Target, the iron-sulfur electron carrier ferredoxin: MAYVIAQPCVDVKDKACVDECPVDCIYEGVRSLYINPNECVDCGACEPVCPVEAIFYEDDVPEEWAWYKDAAVSYFDEIGDLGGAADAGPLGKDPAGVTALPPQSRA

Starting design, a 64-residue minibinder: QLVYRRGNYLYARNRSGRWVPAPIKKISKAKVYRLYRRIKRGQKYSSRTAETIEEMAEILEEEQ

Here is the predicted structure of the unmutated complex.
Amino acid sequence: MAYVIAQPCVDVKDKACVDECPVDCIYEGVRSLYINPNECVDCGACEPVCPVEAIFYEDDVPEEWAWYKDAAVSYFDEIGDLGGAADAGPLGKDPAGVTALPPQSRA
Amino acid sequence: QLVYRRGNYLYARNRSGRWVPAPIKKISKAKVYRLYRRIKRGQKYSSRTAETIEEMAEILEEEQ
């Protein structure tokens, strides 16, 4: 169980949440950021700092964006174990559903 | 109680009631203490977030 970063973050990548995560589980992709659900301790510190309000507890994710929860699970299952976001740096890939999205600029 | 330590892991209770392990070595004390100071200075967080961070800070201080 974890927090989830949803569509408002896509093509924004503000990163205020990254600075707030005490377990360093928020990773940088190409178009968005992703919380590793295997590392998140559900503290909630990242949620209020997001300027585009993209971060939700998984049960609170709007239905239209619920797929972002599963996308994060699959993303980290494919990538495997990471030693923390700072050491990993930008990962150079997104979940397929994010890659398929039209440009989200102007938000 | 929302947080406890066992061995090299800190366990935080999520909203569904499950205990989530985090290796103590991977937790940023600096970030936890910064969040703790913000809470004590009155920055608004949910009561659950505040309690979790306060308990994390107390456990990590014992590491010193």

The site centred on two stretches of the target, V18 to D24 and E39 to P48, where acidic side chains lay among exposed backbone groups and small nonpolar surfaces. The binder's first helix faced target D19, E20 and P22, its strands covered V41 and D42, and its second helix rested on C43. All structures and outcomes described here were computed, not measured. Each variant was built on the current lead, initially the starting design.

## Variant 1: N14K/K31Y

N14K/K31Y was predicted to bind far worse than the start. Binder N14, on the second strand, had touched target D42, while K31, on the first helix, had hydrogen-bonded to the backbone of target V18 and C21. A bulky ring may have fitted poorly there, but no reliable pose emerged and neither substitution was tested alone.

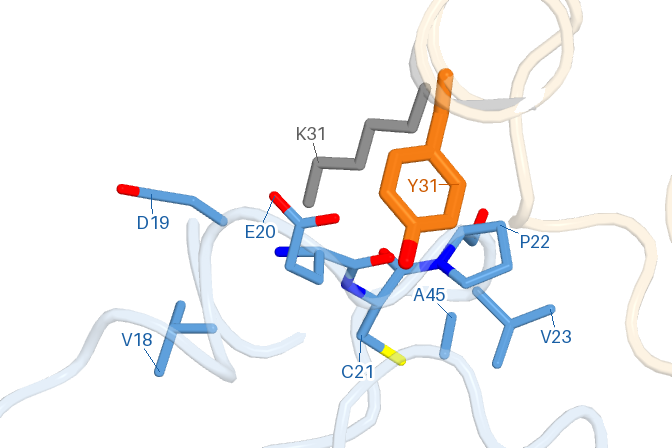
K31Y overlaid on the earlier pose, with the old side chain gray, the new one orange and target residues, including V18, D19, C21 and P22, blue. The close-ups each come from a single predicted structure, whose polar contacts are dashed; the text counts only contacts that most of the models share.

## Variant 2: R34K

R34K left predicted binding about the same and was not kept. On the binder's first helix, lysine preserved the salt bridge to target E20 but lost the hydrogen bond to the D19 backbone; elsewhere, binder S16 met target M1. Positive charge seemed to matter more than that hydrogen bond.

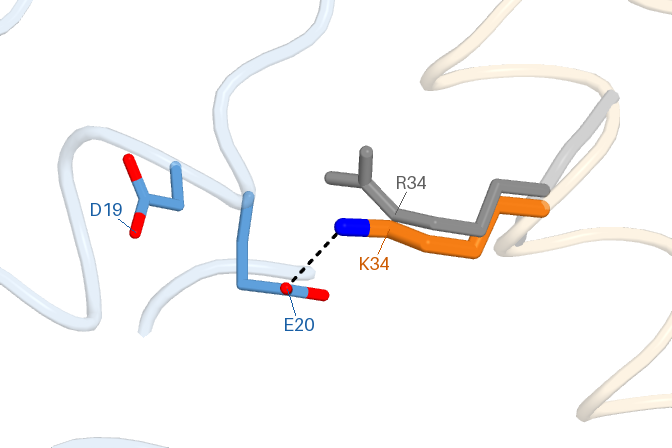
R34K beside target D19 and E20.

## Variant 3: I27V

I27V also made no appreciable difference to predicted binding, and the current lead stayed. Either side chain in this binder loop only grazed target P22 and V23, so removing a carbon probably cost little. Binder K26 gained packing against target G83.

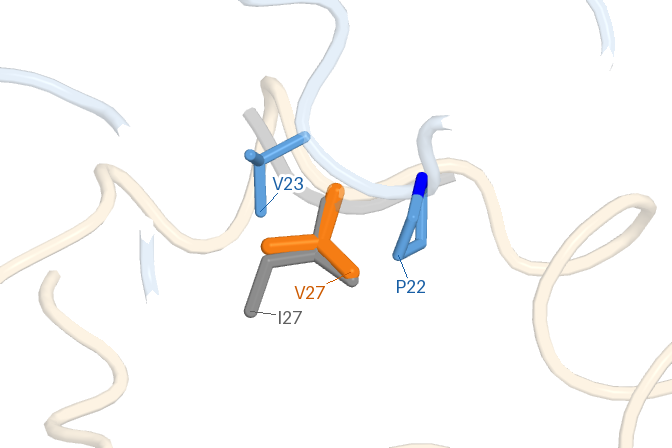
I27V near target P22 and V23.

## Variant 4: R15S/L35R

R15S/L35R was predicted to bind worse. From a binder loop, R15 had engaged target Y3, D42, Y57 and D60, a spread that serine could hardly cover. Binder L35, on the first helix, had given target A45 a nonpolar partner. Either loss could have mattered, and the variant could not be placed with confidence.

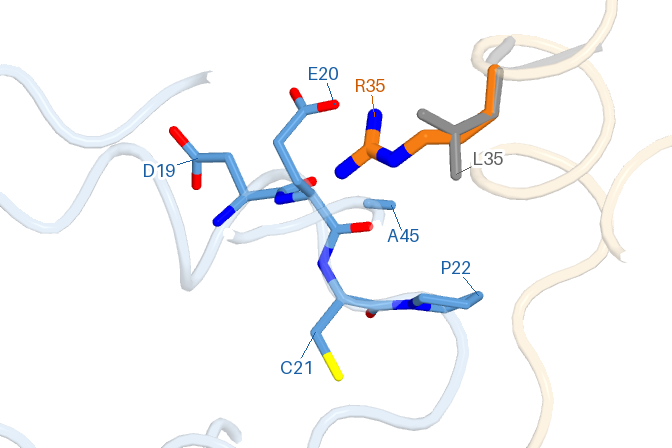
L35R overlaid on the earlier pose near target E20, P22 and A45.

## Variant 5: R34K/L35K

Predicted binding was worse with R34K/L35K. The pose was uncertain, but R34K alone had been tolerated, which pointed to L35K. A charged side chain probably made a poor replacement for leucine against the methyl group of target A45.

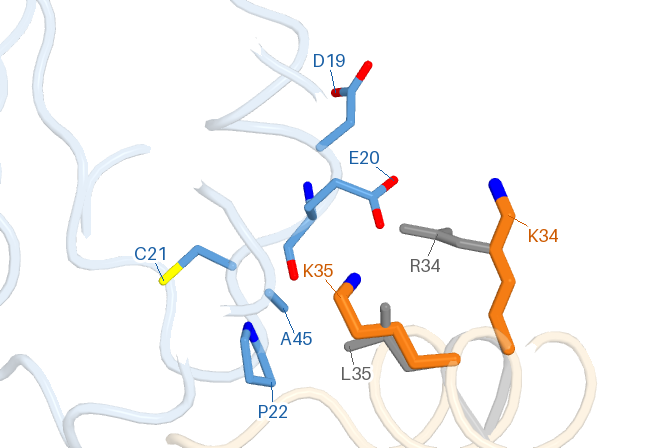
R34K/L35K overlaid on the earlier pose near target D19, E20 and A45.

## Variant 6: R34N

With R34N, the design was predicted to bind worse. Arginine and lysine had both paired with target E20, whereas asparagine was shorter and neutral. Loss of that salt bridge was the likely cause, though there was no dependable structure to confirm it.

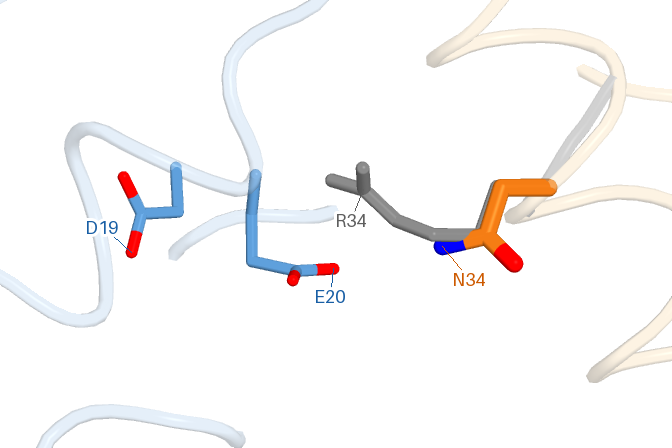
R34N overlaid on the earlier pose beside target D19 and E20.

## Variant 7: R15Y

R15Y was predicted to bind worse. Its contacts remained unresolved, but tyrosine could not have reproduced arginine's salt bridge to target D60. An aromatic ring apparently offered too little in return, even near target Y3 and Y57.

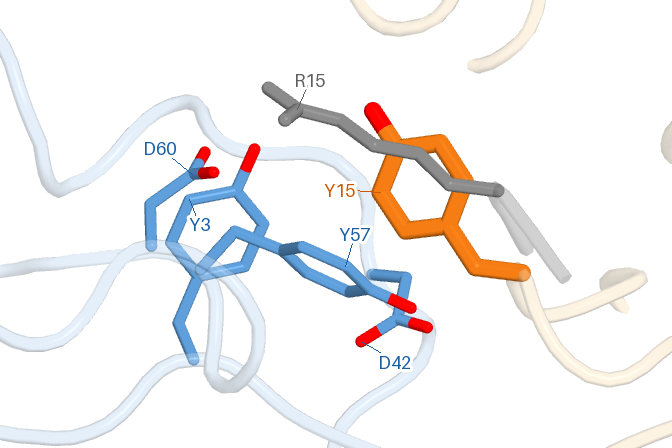
R15Y with target Y3, D42, Y57 and D60.

## Variant 8: I27K

I27K made predicted binding worse. The faint contact of binder I27 with target P22 and V23 did not explain this, and the new pose was unreliable. Since valine had been tolerated, a nonpolar side chain may have helped shape the binder's loop.

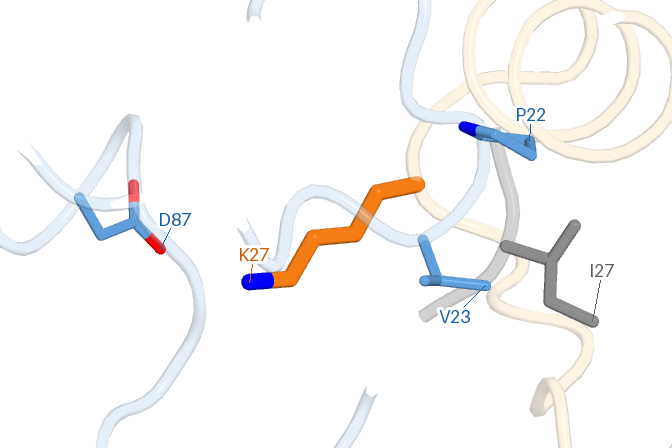
I27K overlaid on the earlier pose near target P22, V23 and D87.

## Variant 9: R15Y/R38V

R15Y/R38V was predicted to bind far worse. The drop exceeded that of R15Y alone, suggesting an added cost from R38V. No trustworthy pose was obtained, but valine could not have kept the salt bridge from binder R38, on the first helix, to target E20.

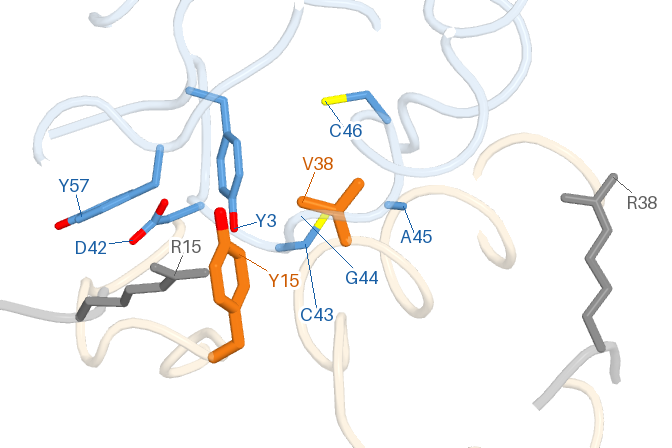
R15Y/R38V overlaid on the earlier pose with target Y3, D42, A45 and Y57.

## Variant 10: L35Y/I53F

For L35Y/I53F, predicted binding was far worse. Binder L35 and I53, one on each helix, had rested against target A45 and C43, respectively. Aromatic rings may have crowded these small residues, although the placement was uncertain and the two effects could not be separated.

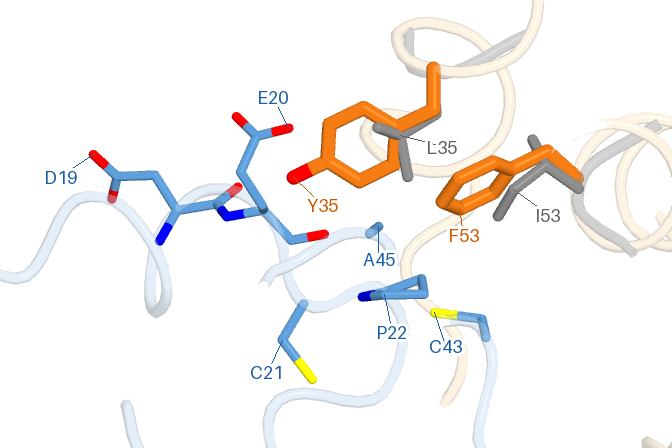
L35Y/I53F overlaid on the earlier pose near target P22, C43 and A45.

## Variant 11: R15T/S28K

R15T/S28K was predicted to bind worse and gave no convincing pose. Threonine lacked the reach and charge that binder R15 had used at target Y3 and D60. Binder S28, in a loop, had bonded to target P22 backbone to backbone, a contact that said little about what a lysine side chain would do.

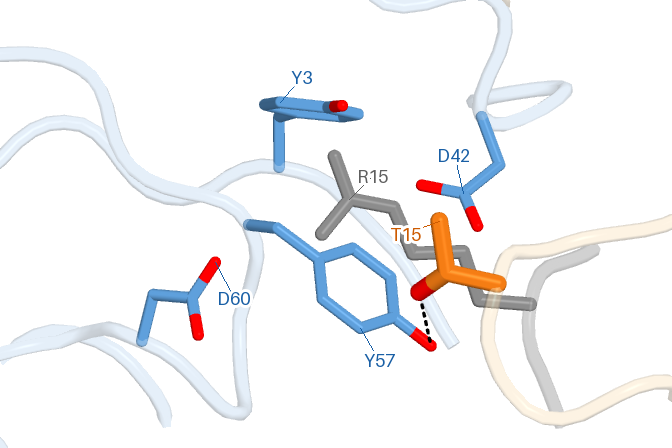
R15T with target Y3, D42, Y57 and D60.

## Variant 12: K26Q/R38K

K26Q/R38K was predicted to bind far better and became the current lead. In a binder loop, K26 had hydrogen-bonded to the backbone of target G83. Q26 instead bonded to target E39 and the V23 backbone while lying against G83 and G84, plausibly helped by an amide able to both donate and accept hydrogen bonds. Binder K38 kept the salt bridge to target E20.

Elsewhere, binder K31 gained a salt bridge to target D24, and binder L35 and Y45 reached target E20. Binder K31 and T52 lost their packing against target P22 and C43, respectively. The contacts changed more at position 26 than at 38, but neither substitution could be credited alone.

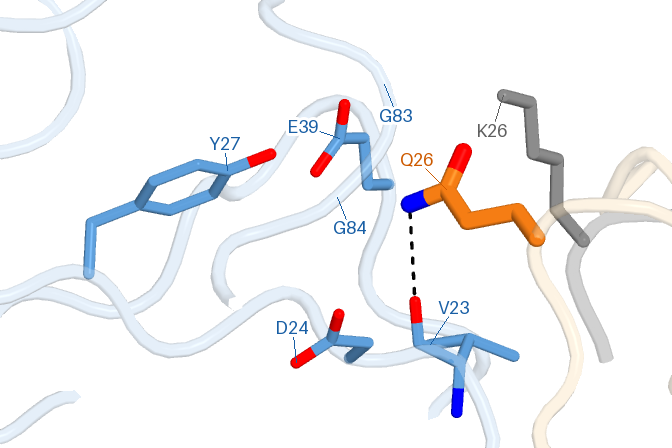
K26Q among target V23, E39, G83 and G84.

## Variant 13: Y45N/T49F

Against the current lead, Y45N/T49F was predicted to bind far worse. Binder loop residue Y45 had hydrogen-bonded to target E20 and covered A45 and P48; asparagine made no lasting contact. On the binder's second helix, T49 had bonded to the backbone of target C43, whereas F49 lay against target V23, E39, G83 and G84 in a different pose. Losing the tyrosine, replacing a small hydroxyl-bearing residue with a ring, or both may have dislodged the binder.

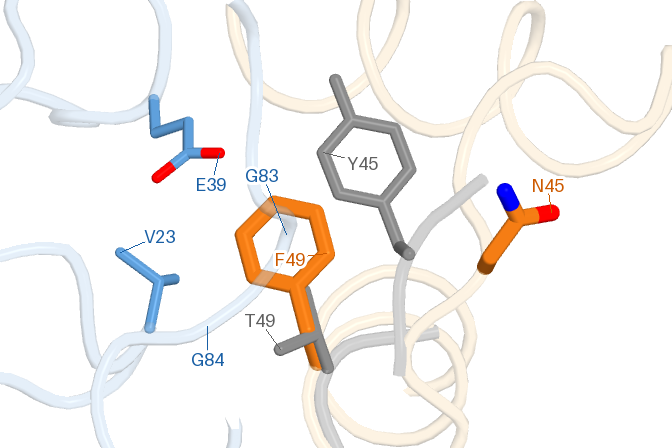
Y45N/T49F, with the old binder overlaid on the new pose, near target V23, E39, G83 and G84.

## Variant 14: A22I

A22I was predicted to bind about as well as the current lead and was not retained. On the binder's third strand, alanine had only brushed target V23 and V41; isoleucine packed against both and against E39. Other packing also grew, but binder K31 lost its hydrogen bond to target C21, binder Y45 its packing against target P48, and binder R48 its salt bridge to target D42. The gains and losses may have cancelled.

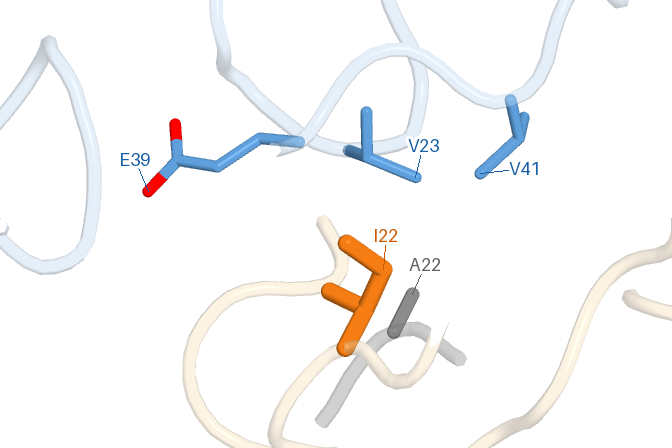
A22I beside target V23, E39 and V41.

## Variant 15: K31R

K31R was predicted to bind better and was carried forward. On the binder's first helix, arginine kept lysine's hydrogen bonds to the backbone of target V18 and C21 and its salt bridge to D24, adding a salt bridge to D19 and packing against D24. Its broad guanidinium group probably helped it span both carboxylates. Binder V32 also settled against target P22.

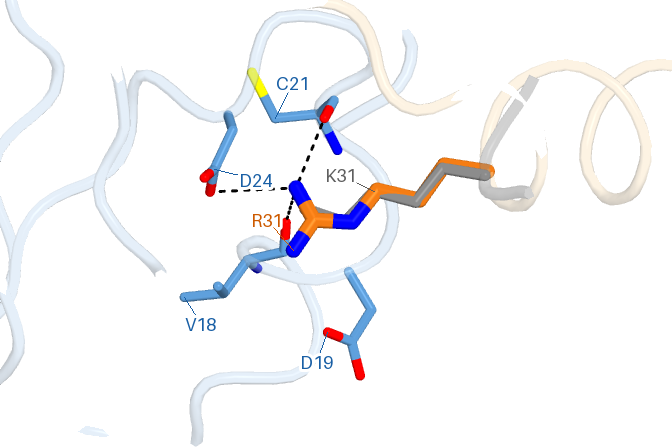
K31R among target V18, D19, C21 and D24.

## Variant 16: S28Y/L35K

S28Y/L35K made predicted binding far worse, with no credible pose. Binder L35 had packed against target E20 and A45, and lysine there had already been implicated in variant 5. Tyrosine may also have disturbed the backbone bond between binder S28 and target P22, but its share was unknown.

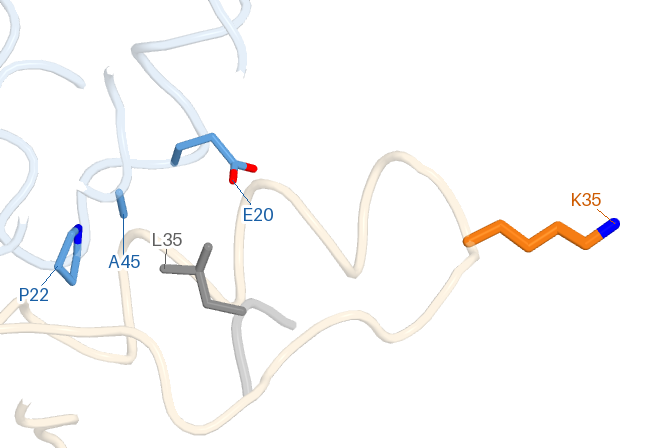
L35K overlaid on the earlier pose near target E20, P22 and A45.

## The resulting design

The best design, variant 15, carried K26Q/K31R/R38K and was predicted to bind far better than the start.

Its sequence: QLVYRRGNYLYARNRSGRWVPAPIKQISKARVYRLYRKIKRGQKYSSRTAETIEEMAEILEEEQ

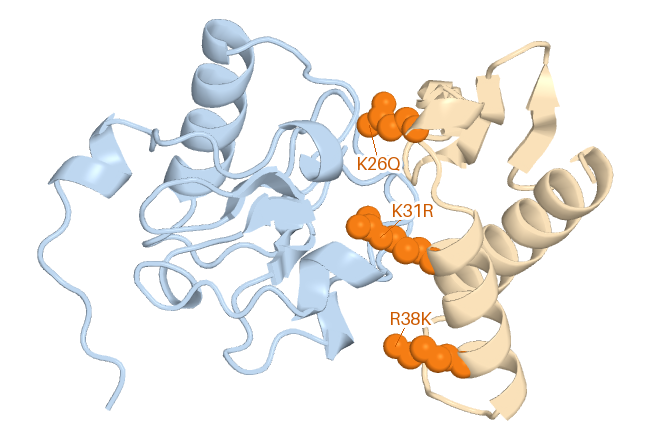
The whole final complex, with the target pale blue, the binder pale orange and side chains that differ from the start as orange spheres.

The predictions favored long, positive side chains along the binder's first helix, facing target D19, E20 and D24: arginine at 31, arginine or lysine at 34, and lysine at 38, which was tested only together with glutamine at 26. That glutamine linked target V23, E39, G83 and G84. Arginine at binder position 15, reaching target Y3 and Y57, was preferred in every comparison.

Adding positive charge elsewhere did not pay, despite the acidic site. The predictions favored leucine at binder position 35 and isoleucine or valine at 27. They also favored keeping binder N14, S28, Y45, T49 and I53, though that evidence came only from paired substitutions. The changes to avoid were neutral residues at 15, 34 or 38, positive ones at 27 or 35 and, less certainly, aromatic rings at 28, 31, 35, 49 or 53.